Substitutions in a nanobody against a DUF370 domain-containing protein

Target, a DUF370 domain-containing protein from Bacillota: MYIHLGHVTLTALKNIVGIFDMDTATVQKATRNFLRQGEINHEIINVSNELPKTFVVCERKGVKKTYISPVAVGTLEKRLNRKL

Starting nanobody, numbered sequentially along the chain shown: QVQLVESGGGLVQAGGSLRLSCTASGRTSDLSADAWFRQAPGKEREFLATVYYSSGLTYYMDSVKGRFTISRDKGKNTVYLQMDSLKPEDTAVYYCTADDKYLPDYDYWGQGTQVTVSS

This is the structural model for those sequences.
């Protein structure tokens, strides 16, 4: 079961750890540090050339990926609820 | 509704600088981010940079990182794009945009301002 993150990017629902709004979630310093560390570790994947609205934290077998998505968090949550 | 008006475009020689401005009016309390896009002739519109209202976080595409700086004057409802080390390939119409926190997938757009970089 897969969910669309924008453009041609898909991810498996079972790998999603969390879905976060770029504006409100990054108010917290811990969140900004998480994204900075992800950039250093080459874990960040930008899914399109559009305005980033959401970041989606994924993990599979110890491998972390964070997708920077132009899809609003509310839209992604609706997509998740329909598949669950 | 929110209206966005860009200014500051013009002609500049390669290696030069320009500062673009975008002033927002209307229901600006509903906005969550300001952003800049550009569109060169014959190309698709591309996202360049954003600044988020709540966190102040900025995000840049690699093509402009280190050369362009986005900033926001909260008191004036104005966002800026400082463009340094301009190249002829930066020639485009530059658009200011804003994201509405309550209307997913809806972005406000300005009319655009022309930037021309001569070699």
């Amino acid at each position: 079961m897969y969910i669309h993150l924008g453009h041609v990017t898909l991810t498996a629902l079972k790998n999603i750890v969390g879905i976060f709004d770029m504006d409100t979630a990054t108010v917290q310093k811990a969140t900004r540090n998480f994204l900075r560390q992800g950039e250093i570790n080459h874990e960040i994947i930008n899914v399109s050339n559009e305005l980033p609205k959401t970041f989606v934290v994924c993990e599979r077998k110890g491998v972390k990926k964070t997708y920077i998505s132009p899809v609003a968090v509310g839209t992604l949550e609706k997509r998740l609820n329909r598949k669950l | 509704q929110v209206q966005l008006v860009e200014s500051g475009g013009g002609l500049v020689q390669a290696g030069g600088s320009l500062r673009l401005s975008c002033t927002a009016s209307g229901r600006t309390s509903d906005l969550s981010a300001d952003a800049w896009f550009r569109q060169a002739p014959g190309k698709e519109r591309e996202f360049l940079a954003t600044v988020y209202y709540s966190s102040g976080l900025t995000y840049y595409m690699d093509s402009v990182k280190g050369r362009f700086t986005i900033s926001r004057d909260k008191g004036k409802n104005t966002v800026y794009l400082q463009m340094d080390s301009l190249k002829p390939e930066d020639t485009a119409v530059y658009y200011c945009t804003a994201d509405d926190k309550y209307l997913p997938d809806y972005d406000y757009w300005g009319q655009g301002t022309q930037v021309t970089v001569s070699s």

Every structure and every effect on binding given here was computed, not measured in a laboratory.

1. Problem: The template is the starting nanobody. In terms of predicted binding, is the Ser54→Ile + Pro104→Ile candidate an improvement or a regression? Position 54 lies in CDR2 and position 104 in CDR3. Solution: A regression, and a large one, by prediction. In the template, binder Ser54 hydrogen-bonds to target Asp23 through both its backbone and its side chain, while Pro104 only grazes target Ala72 and Thr75. The candidate gives no reliable pose, so its own contacts cannot be read. Isoleucine's side chain cannot hydrogen-bond, which probably suits a spot beside an acid poorly, but the pair was tested together and the blame cannot be divided. The template stays as it was.

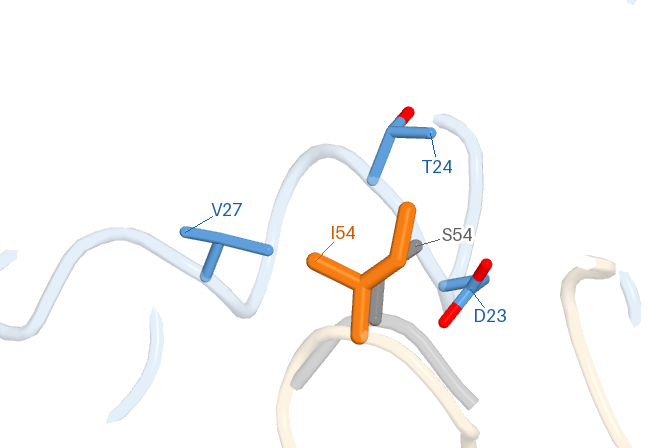
Close-up of Ser54→Ile laid onto the earlier design's pose, with the old side chain in gray, the new one in orange and target residues Asp23, Thr24 and Val27 in blue. Dashes in these pictures mark polar contacts in a single prediction; some don't hold up in repeat predictions, and the text doesn't count them.

2. Problem: How would Ser54→Arg, at the same CDR2 position, change the binder's predicted engagement with the target? Solution: It is predicted to strengthen engagement. Arg54 keeps the backbone hydrogen bond to target Asp23 and the packing against it, and exchanges serine's side-chain hydrogen bond for a salt bridge. Neighbouring binder Ser55 also gains a backbone hydrogen bond to Asp23. The likely reason is charge: a positive side chain now faces a negative one. Arg54 is carried forward in the new template.

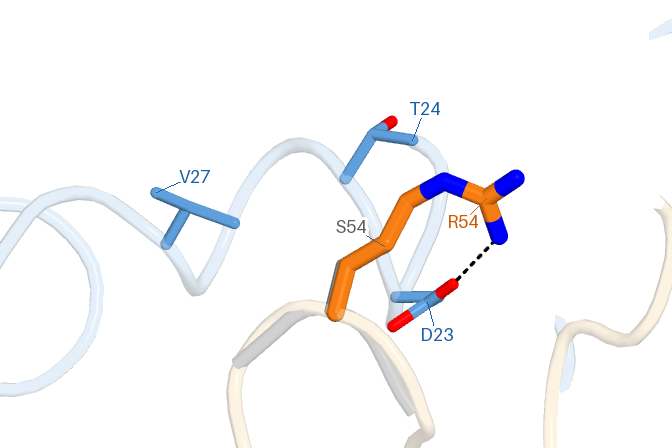
Close-up of Ser54→Arg with target residues Asp23, Thr24 and Val27.

3. Problem: Is Tyr53→Trp + Tyr59→Glu, both in CDR2, predicted to be a neutral change as far as binding goes? Solution: No, it is detrimental, by a wide predicted margin. In the template, Tyr53 gives a backbone hydrogen bond to target Asp23. Tyr59 hydrogen-bonds to target Asn46 and packs against Pro52 and Ile68. The candidate does not settle into a dependable pose. Glutamate has no aromatic ring to lay against Pro52 and Ile68, which may contribute, though the test does not separate the two substitutions. The template is unchanged.

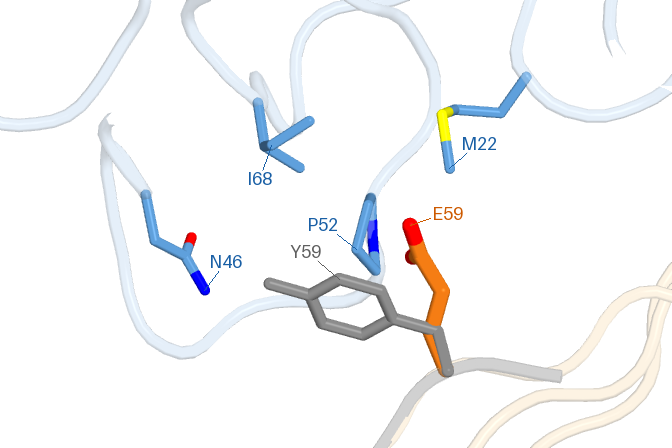
Close-up of Tyr59→Glu laid onto the earlier design's pose, with target residues Met22, Asn46, Pro52 and Ile68.

4. Problem: In terms of predicted binding, does Tyr52→Ser + Ser55→Asn, again in CDR2, improve on the template or fall behind it? Solution: It falls far behind in the ranking. Binder Tyr52 packs on target Met22 and Asp23 and its side chain hydrogen-bonds to the backbone of Pro52. Ser55 hydrogen-bonds to Thr26, packs on Thr26 and Val27, and makes a backbone hydrogen bond to Asp23. With both changed, the modelled complex has no trustworthy pose. Serine is much smaller than tyrosine and probably cannot cover the same surface, but Asn55 may share the cost. The template stays.

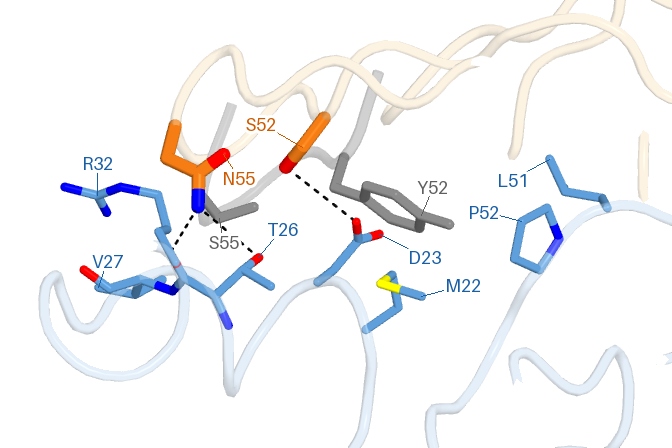
Close-up of Ser55→Asn and Tyr52→Ser with target residues including Met22, Asp23, Thr26, Val27 and Pro52.

5. Problem: How would Ser55→Arg alone change the predicted engagement with the target? Solution: It is predicted to weaken engagement severely. The template's Ser55 touches target Asp23, Thr26 and Val27 as described above, whereas the Arg55 candidate yields no pose worth reading. Arginine is far bulkier than serine and carries a charge, so it may not fit this spot as the loop stands, but the contacts do not show what goes wrong. Ser55 remains in the template.

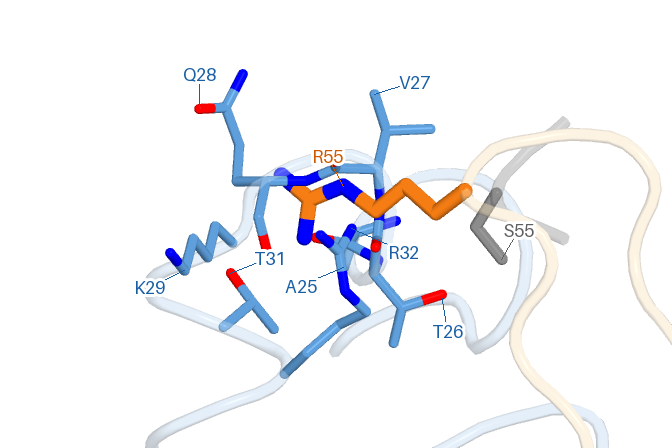
Close-up of Ser55→Arg laid onto the earlier design's pose, with target residues including Thr26, Val27 and Arg32.

6. Problem: Is Thr50→Val + Ser55→Lys, two CDR2 substitutions, a neutral change by prediction? Solution: No, it is strongly detrimental. Binder Thr50 makes only slight contact with target Leu51 and Pro52, while Ser55 holds the Asp23, Thr26 and Val27 contacts. The predicted pose is again unreliable. Like arginine, lysine brings length and positive charge to position 55, a plausible source of trouble, although Val50 cannot be cleared. Neither substitution is kept.

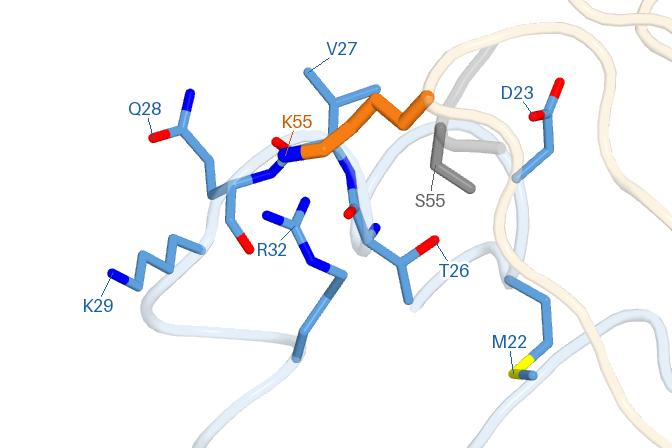
Close-up of Ser55→Lys laid onto the earlier design's pose, with target residues including Asp23, Thr26, Val27 and Arg32.

7. Problem: In terms of predicted binding, is the Ser32→Trp + Tyr59→Asp candidate better or worse than the template? Position 32 is in CDR1 and position 59 in CDR2. Solution: Much worse. Small Ser32 packs on target Asp23, and Tyr59 hydrogen-bonds to Asn46 while packing on Pro52 and Ile68. No clear pose emerges for the candidate. Aspartate, like glutamate earlier, lacks the ring that packs here, which may matter, but bulky Trp32 changes at the same time. The template is retained.

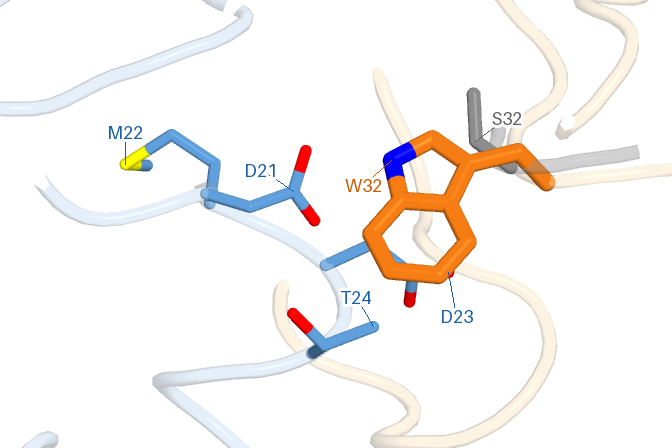
Close-up of Ser32→Trp laid onto the earlier design's pose, with target residues Asp21, Met22, Asp23 and Thr24.

8. Problem: How would Leu31→Tyr, in CDR1, change the predicted engagement? Solution: It leaves engagement about unchanged. Both Leu31 and Tyr31 come only marginally near target Asp23. Elsewhere, binder Tyr59 loses its packing on Ile68, with no clear effect on the ranking. A side chain with so little contact probably has little to contribute, whichever residue it is. Leu31 stays in the template.

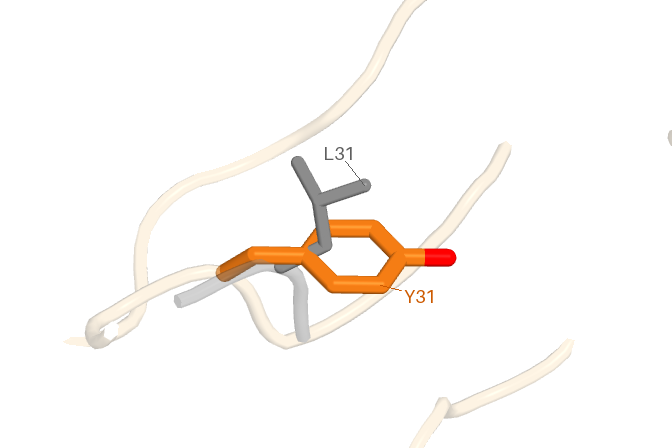
Close-up of Leu31→Tyr, where no target residue is close enough to be drawn.

9. Problem: Is Ser55→Thr + Tyr59→Arg, both in CDR2, neutral for predicted binding? Solution: No, it is markedly detrimental. The contacts at stake are Ser55 with target Asp23, Thr26 and Val27, and Tyr59 with Asn46, Pro52 and Ile68. The model offers no firm pose for the candidate. Threonine is a modest change, while arginine replaces an aromatic ring with a flexible charged chain. That makes Arg59 the likelier problem, but this is not isolated. Both original residues stay.

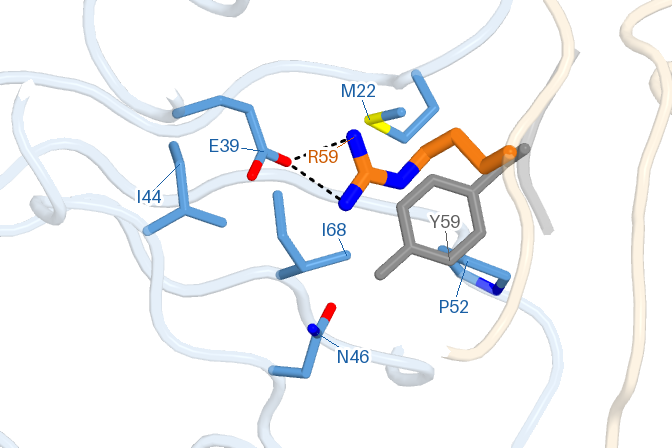
Close-up of Tyr59→Arg with target residues including Glu39, Asn46, Pro52 and Ile68.

10. Problem: In terms of predicted binding, does Ser55→Gly gain or lose against the template? Solution: Neither; it is predicted to perform on par. Gly55 loses serine's hydrogen bonds and keeps only light contact with target Asp23, Thr26 and Val27. Binder Arg54 meanwhile begins to pack on Val27, which may offset the loss. Ser55's own contacts therefore seem to be worth little in the prediction. With no gain, the template keeps Ser55.

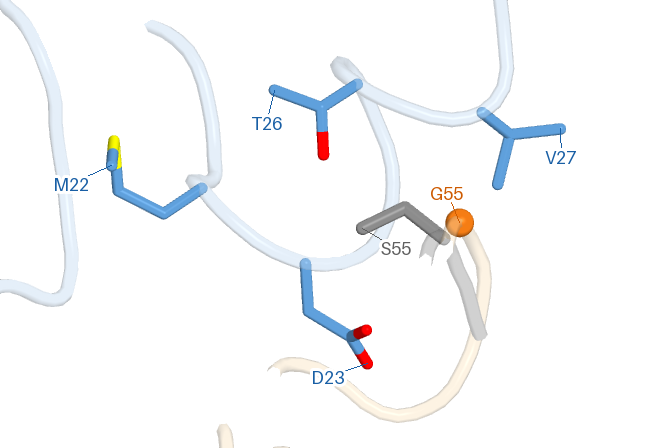
Close-up of Ser55→Gly with target residues Met22, Asp23, Thr26 and Val27.

11. Problem: How would Ser55→Asn + Asp99→Leu, one in CDR2 and one in CDR3, change the predicted engagement? Solution: It is predicted to weaken it, though less drastically than many earlier candidates. Asn55 packs only on target Val27, its hydrogen bonds gone. Leu99 packs on target Lys53, where Asp99 had formed a salt bridge. Arg54 gains packing on Thr24 and Val27, but Ser32 loses Asp23. The lost polar contacts may outweigh the new packing; which substitution costs more is unknown. The template stays.

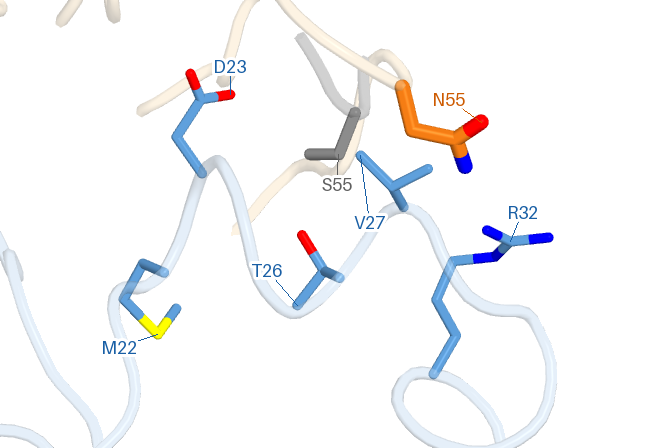
Close-up of Ser55→Asn with target residues Met22, Asp23, Thr26, Val27 and Arg32.

12. Problem: Is Ser55→Arg + Leu57→Phe, both in CDR2, a neutral change by prediction? Solution: No, it is beneficial. Arg55 packs on target Val27 and Arg32, despite sitting near Arg32's like charge. Phe57 keeps leucine's packing on Thr26 and Arg32 and adds Leu35. Arg54 also reaches Thr24 and Val27, and binder Glu46 packs on Asn49. Since Arg55 alone ranked far worse on this same template, Phe57 appears to matter to the pairing, perhaps through its larger hydrophobic surface. Phe57 alone is untested. Both substitutions join Arg54 in the new template.

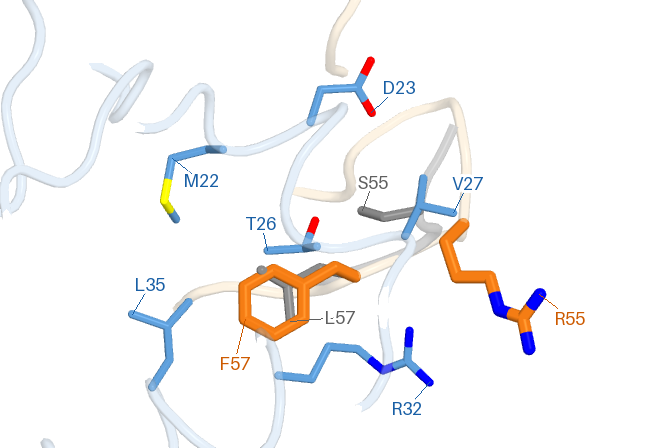
Close-up of Ser55→Arg and Leu57→Phe with target residues including Thr26, Val27, Arg32 and Leu35.

13. Problem: In terms of predicted binding, is Asp107→Thr, in CDR3, an improvement or a regression over the template? Solution: A regression, and a large one. Asp107 has no steady target contact in this template, although it formed a salt bridge with target Lys53 in the starting design. The Thr107 candidate has no dependable pose. The contacts do not explain so large a predicted loss. Asp107 stays.

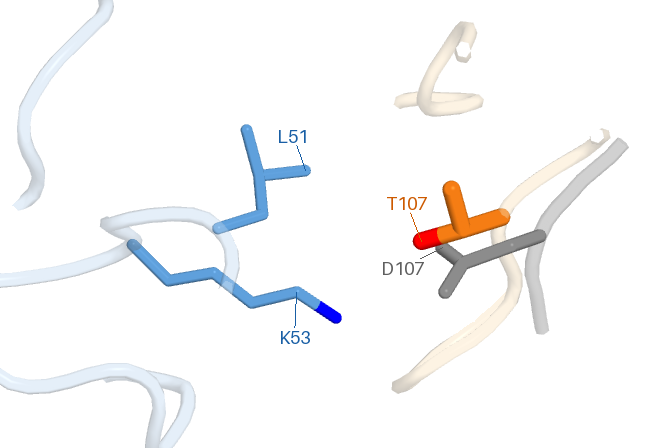
Close-up of Asp107→Thr with target residues Leu51 and Lys53.

14. Problem: How would Tyr53→Trp, now on its own, change the predicted engagement? Solution: It weakens it greatly, according to the prediction. Tyr53's listed contact is a backbone hydrogen bond to target Asp23, which does not depend directly on the side chain. Tryptophan's extra bulk might disturb the loop, but the contacts do not establish this, and the modelled pose is unreliable. The result does show that this substitution is costly without Glu59 beside it. Tyr53 is kept.

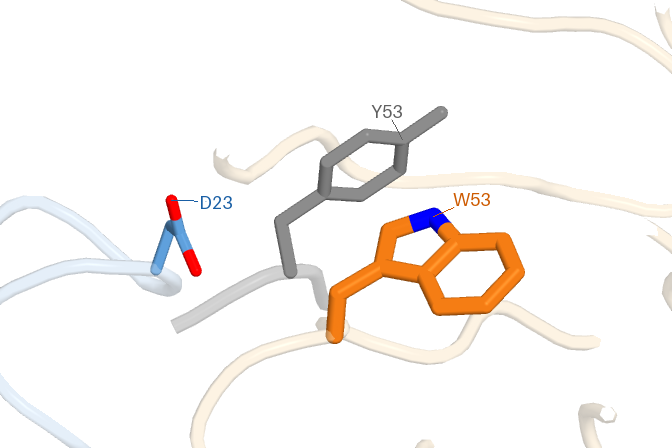
Close-up of Tyr53→Trp laid onto the earlier design's pose, with target residue Asp23.

15. Problem: Is Arg55→Tyr + Asp99→Leu, in CDR2 and CDR3, neutral as far as predicted binding goes? Solution: No, it is beneficial. Tyr55 still packs on target Val27 and Arg32 and now hydrogen-bonds to Arg32. Leu99 gives up the salt bridge to Lys53 but packs on Leu51 and Lys53. Binder Phe47 gains packing on Asn49, while Ser32 loses Asp23. Removing a positive charge from beside Arg32 probably helps, though Leu99 may deserve part of the credit. The new template carries Arg54, Tyr55, Phe57 and Leu99.

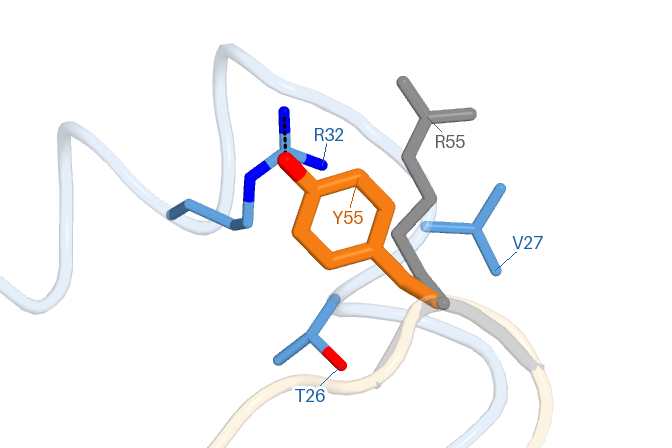
Close-up of Arg55→Tyr with target residues Thr26, Val27 and Arg32.

16. Problem: In terms of predicted binding, does Tyr55→Lys + Leu99→Phe move ahead of the template or drop back? Solution: It drops back a long way. Lys55 still packs on target Val27 and Arg32 but loses the hydrogen bond to Arg32. Phe99 keeps leucine's packing on Leu51 and Lys53, while binder Phe47 loses Leu51. Lysine returns a positive charge to Arg32's side, a likely handicap, but the share due to Phe99 is unknown. The template is unchanged.

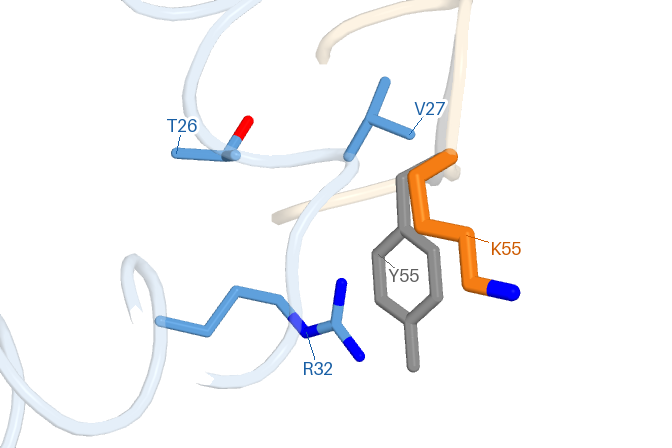
Close-up of Tyr55→Lys with target residues Thr26, Val27 and Arg32.

17. Problem: How would Thr50→Asn + Tyr52→Arg, both in CDR2, change the predicted engagement? Solution: It is predicted to weaken engagement heavily. Thr50 has only faint contact with target Leu51 and Pro52. Tyr52 packs on Met22 and Asp23, and its side chain hydrogen-bonds to Pro52's backbone. The candidate finds no stable predicted pose. Losing tyrosine's aromatic ring is a plausible cause, but Asn50 changes too. Both original residues stay.

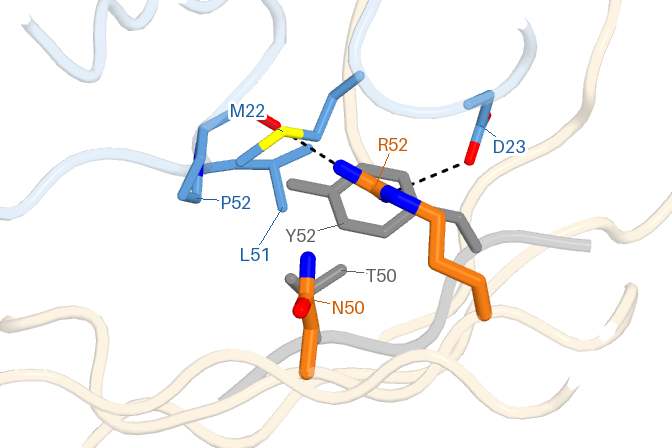
Close-up of Tyr52→Arg and Thr50→Asn with target residues Met22, Asp23, Leu51 and Pro52.

18. Problem: Is Tyr55→Ser + Leu103→Asp, in CDR2 and CDR3, a neutral change by prediction? Solution: No, it is detrimental. Ser55 regains its contacts with target Asp23, Thr26 and Val27 but gives up Arg32. Tyr53 loses its backbone hydrogen bond to Asp23, Arg54 its packing on Asp23, and Leu99 its packing on Leu51. Position 103 has no steady target contact before or after. Serine's smaller size probably costs reach toward Arg32, though Asp103 may contribute. The template stands.

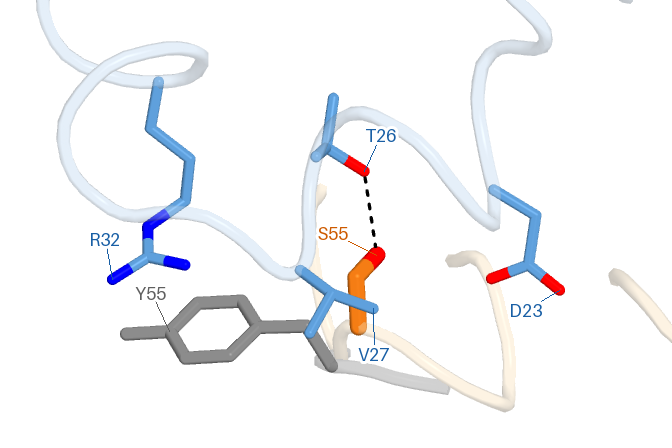
Close-up of Tyr55→Ser with target residues Asp23, Thr26, Val27 and Arg32.

The best design overall is therefore the one from problem 15, with Ser54→Arg, Ser55→Tyr, Leu57→Phe and Asp99→Leu relative to the start. It is predicted to bind far better than the starting nanobody: QVQLVESGGGLVQAGGSLRLSCTASGRTSDLSADAWFRQAPGKEREFLATVYYRYGFTYYMDSVKGRFTISRDKGKNTVYLQMDSLKPEDTAVYYCTALDKYLPDYDYWGQGTQVTVSS

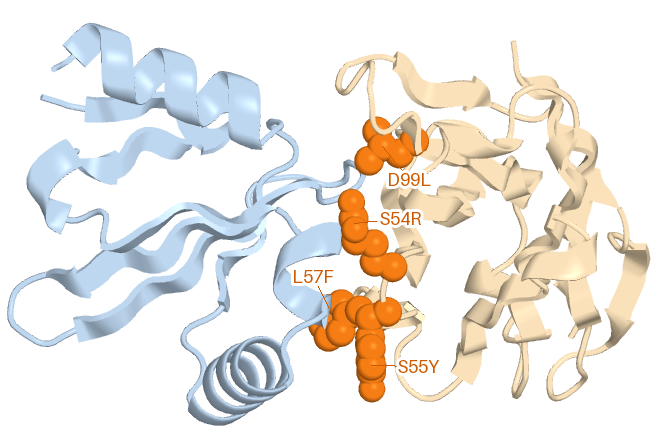
The whole final complex, with the target in pale blue, the binder in pale orange and the side chains that differ from the start as orange spheres.

What this target wants from a binder

The predictions favor a CDR2 that covers the target's helical surface around Asp23, Val27 and Arg32. At binder position 54, arginine suits acidic Asp23; its salt bridge is not listed in the final model, but the backbone hydrogen bond and packing remain. At position 55, tyrosine is favored beside Arg32. Lysine fell far behind in both pairs that included it, and arginine ranked well only alongside Phe57. At position 57, a large hydrophobic ring is favored against Thr26, Arg32 and Leu35, though it was tested only in a pair.

Tyrosines at 52 and 59 look worth keeping: every candidate that replaced either one ranked far worse, always with a second substitution present. Charged side chains at 59 are best avoided. Tyr53 and Asp107 have firmer support, since changing each alone was costly, for reasons the contacts leave open.

In CDR3, leucine at 99 can pack on Leu51 and Lys53, but it ranked well with Tyr55 and poorly with Asn55, so its value may depend on its partner. Phe37 and Phe47 in the framework and Ala35 in CDR1 also pack on Leu51; they were never varied, so keeping them is the cautious choice. Position 31 offers little to gain from the one change tried.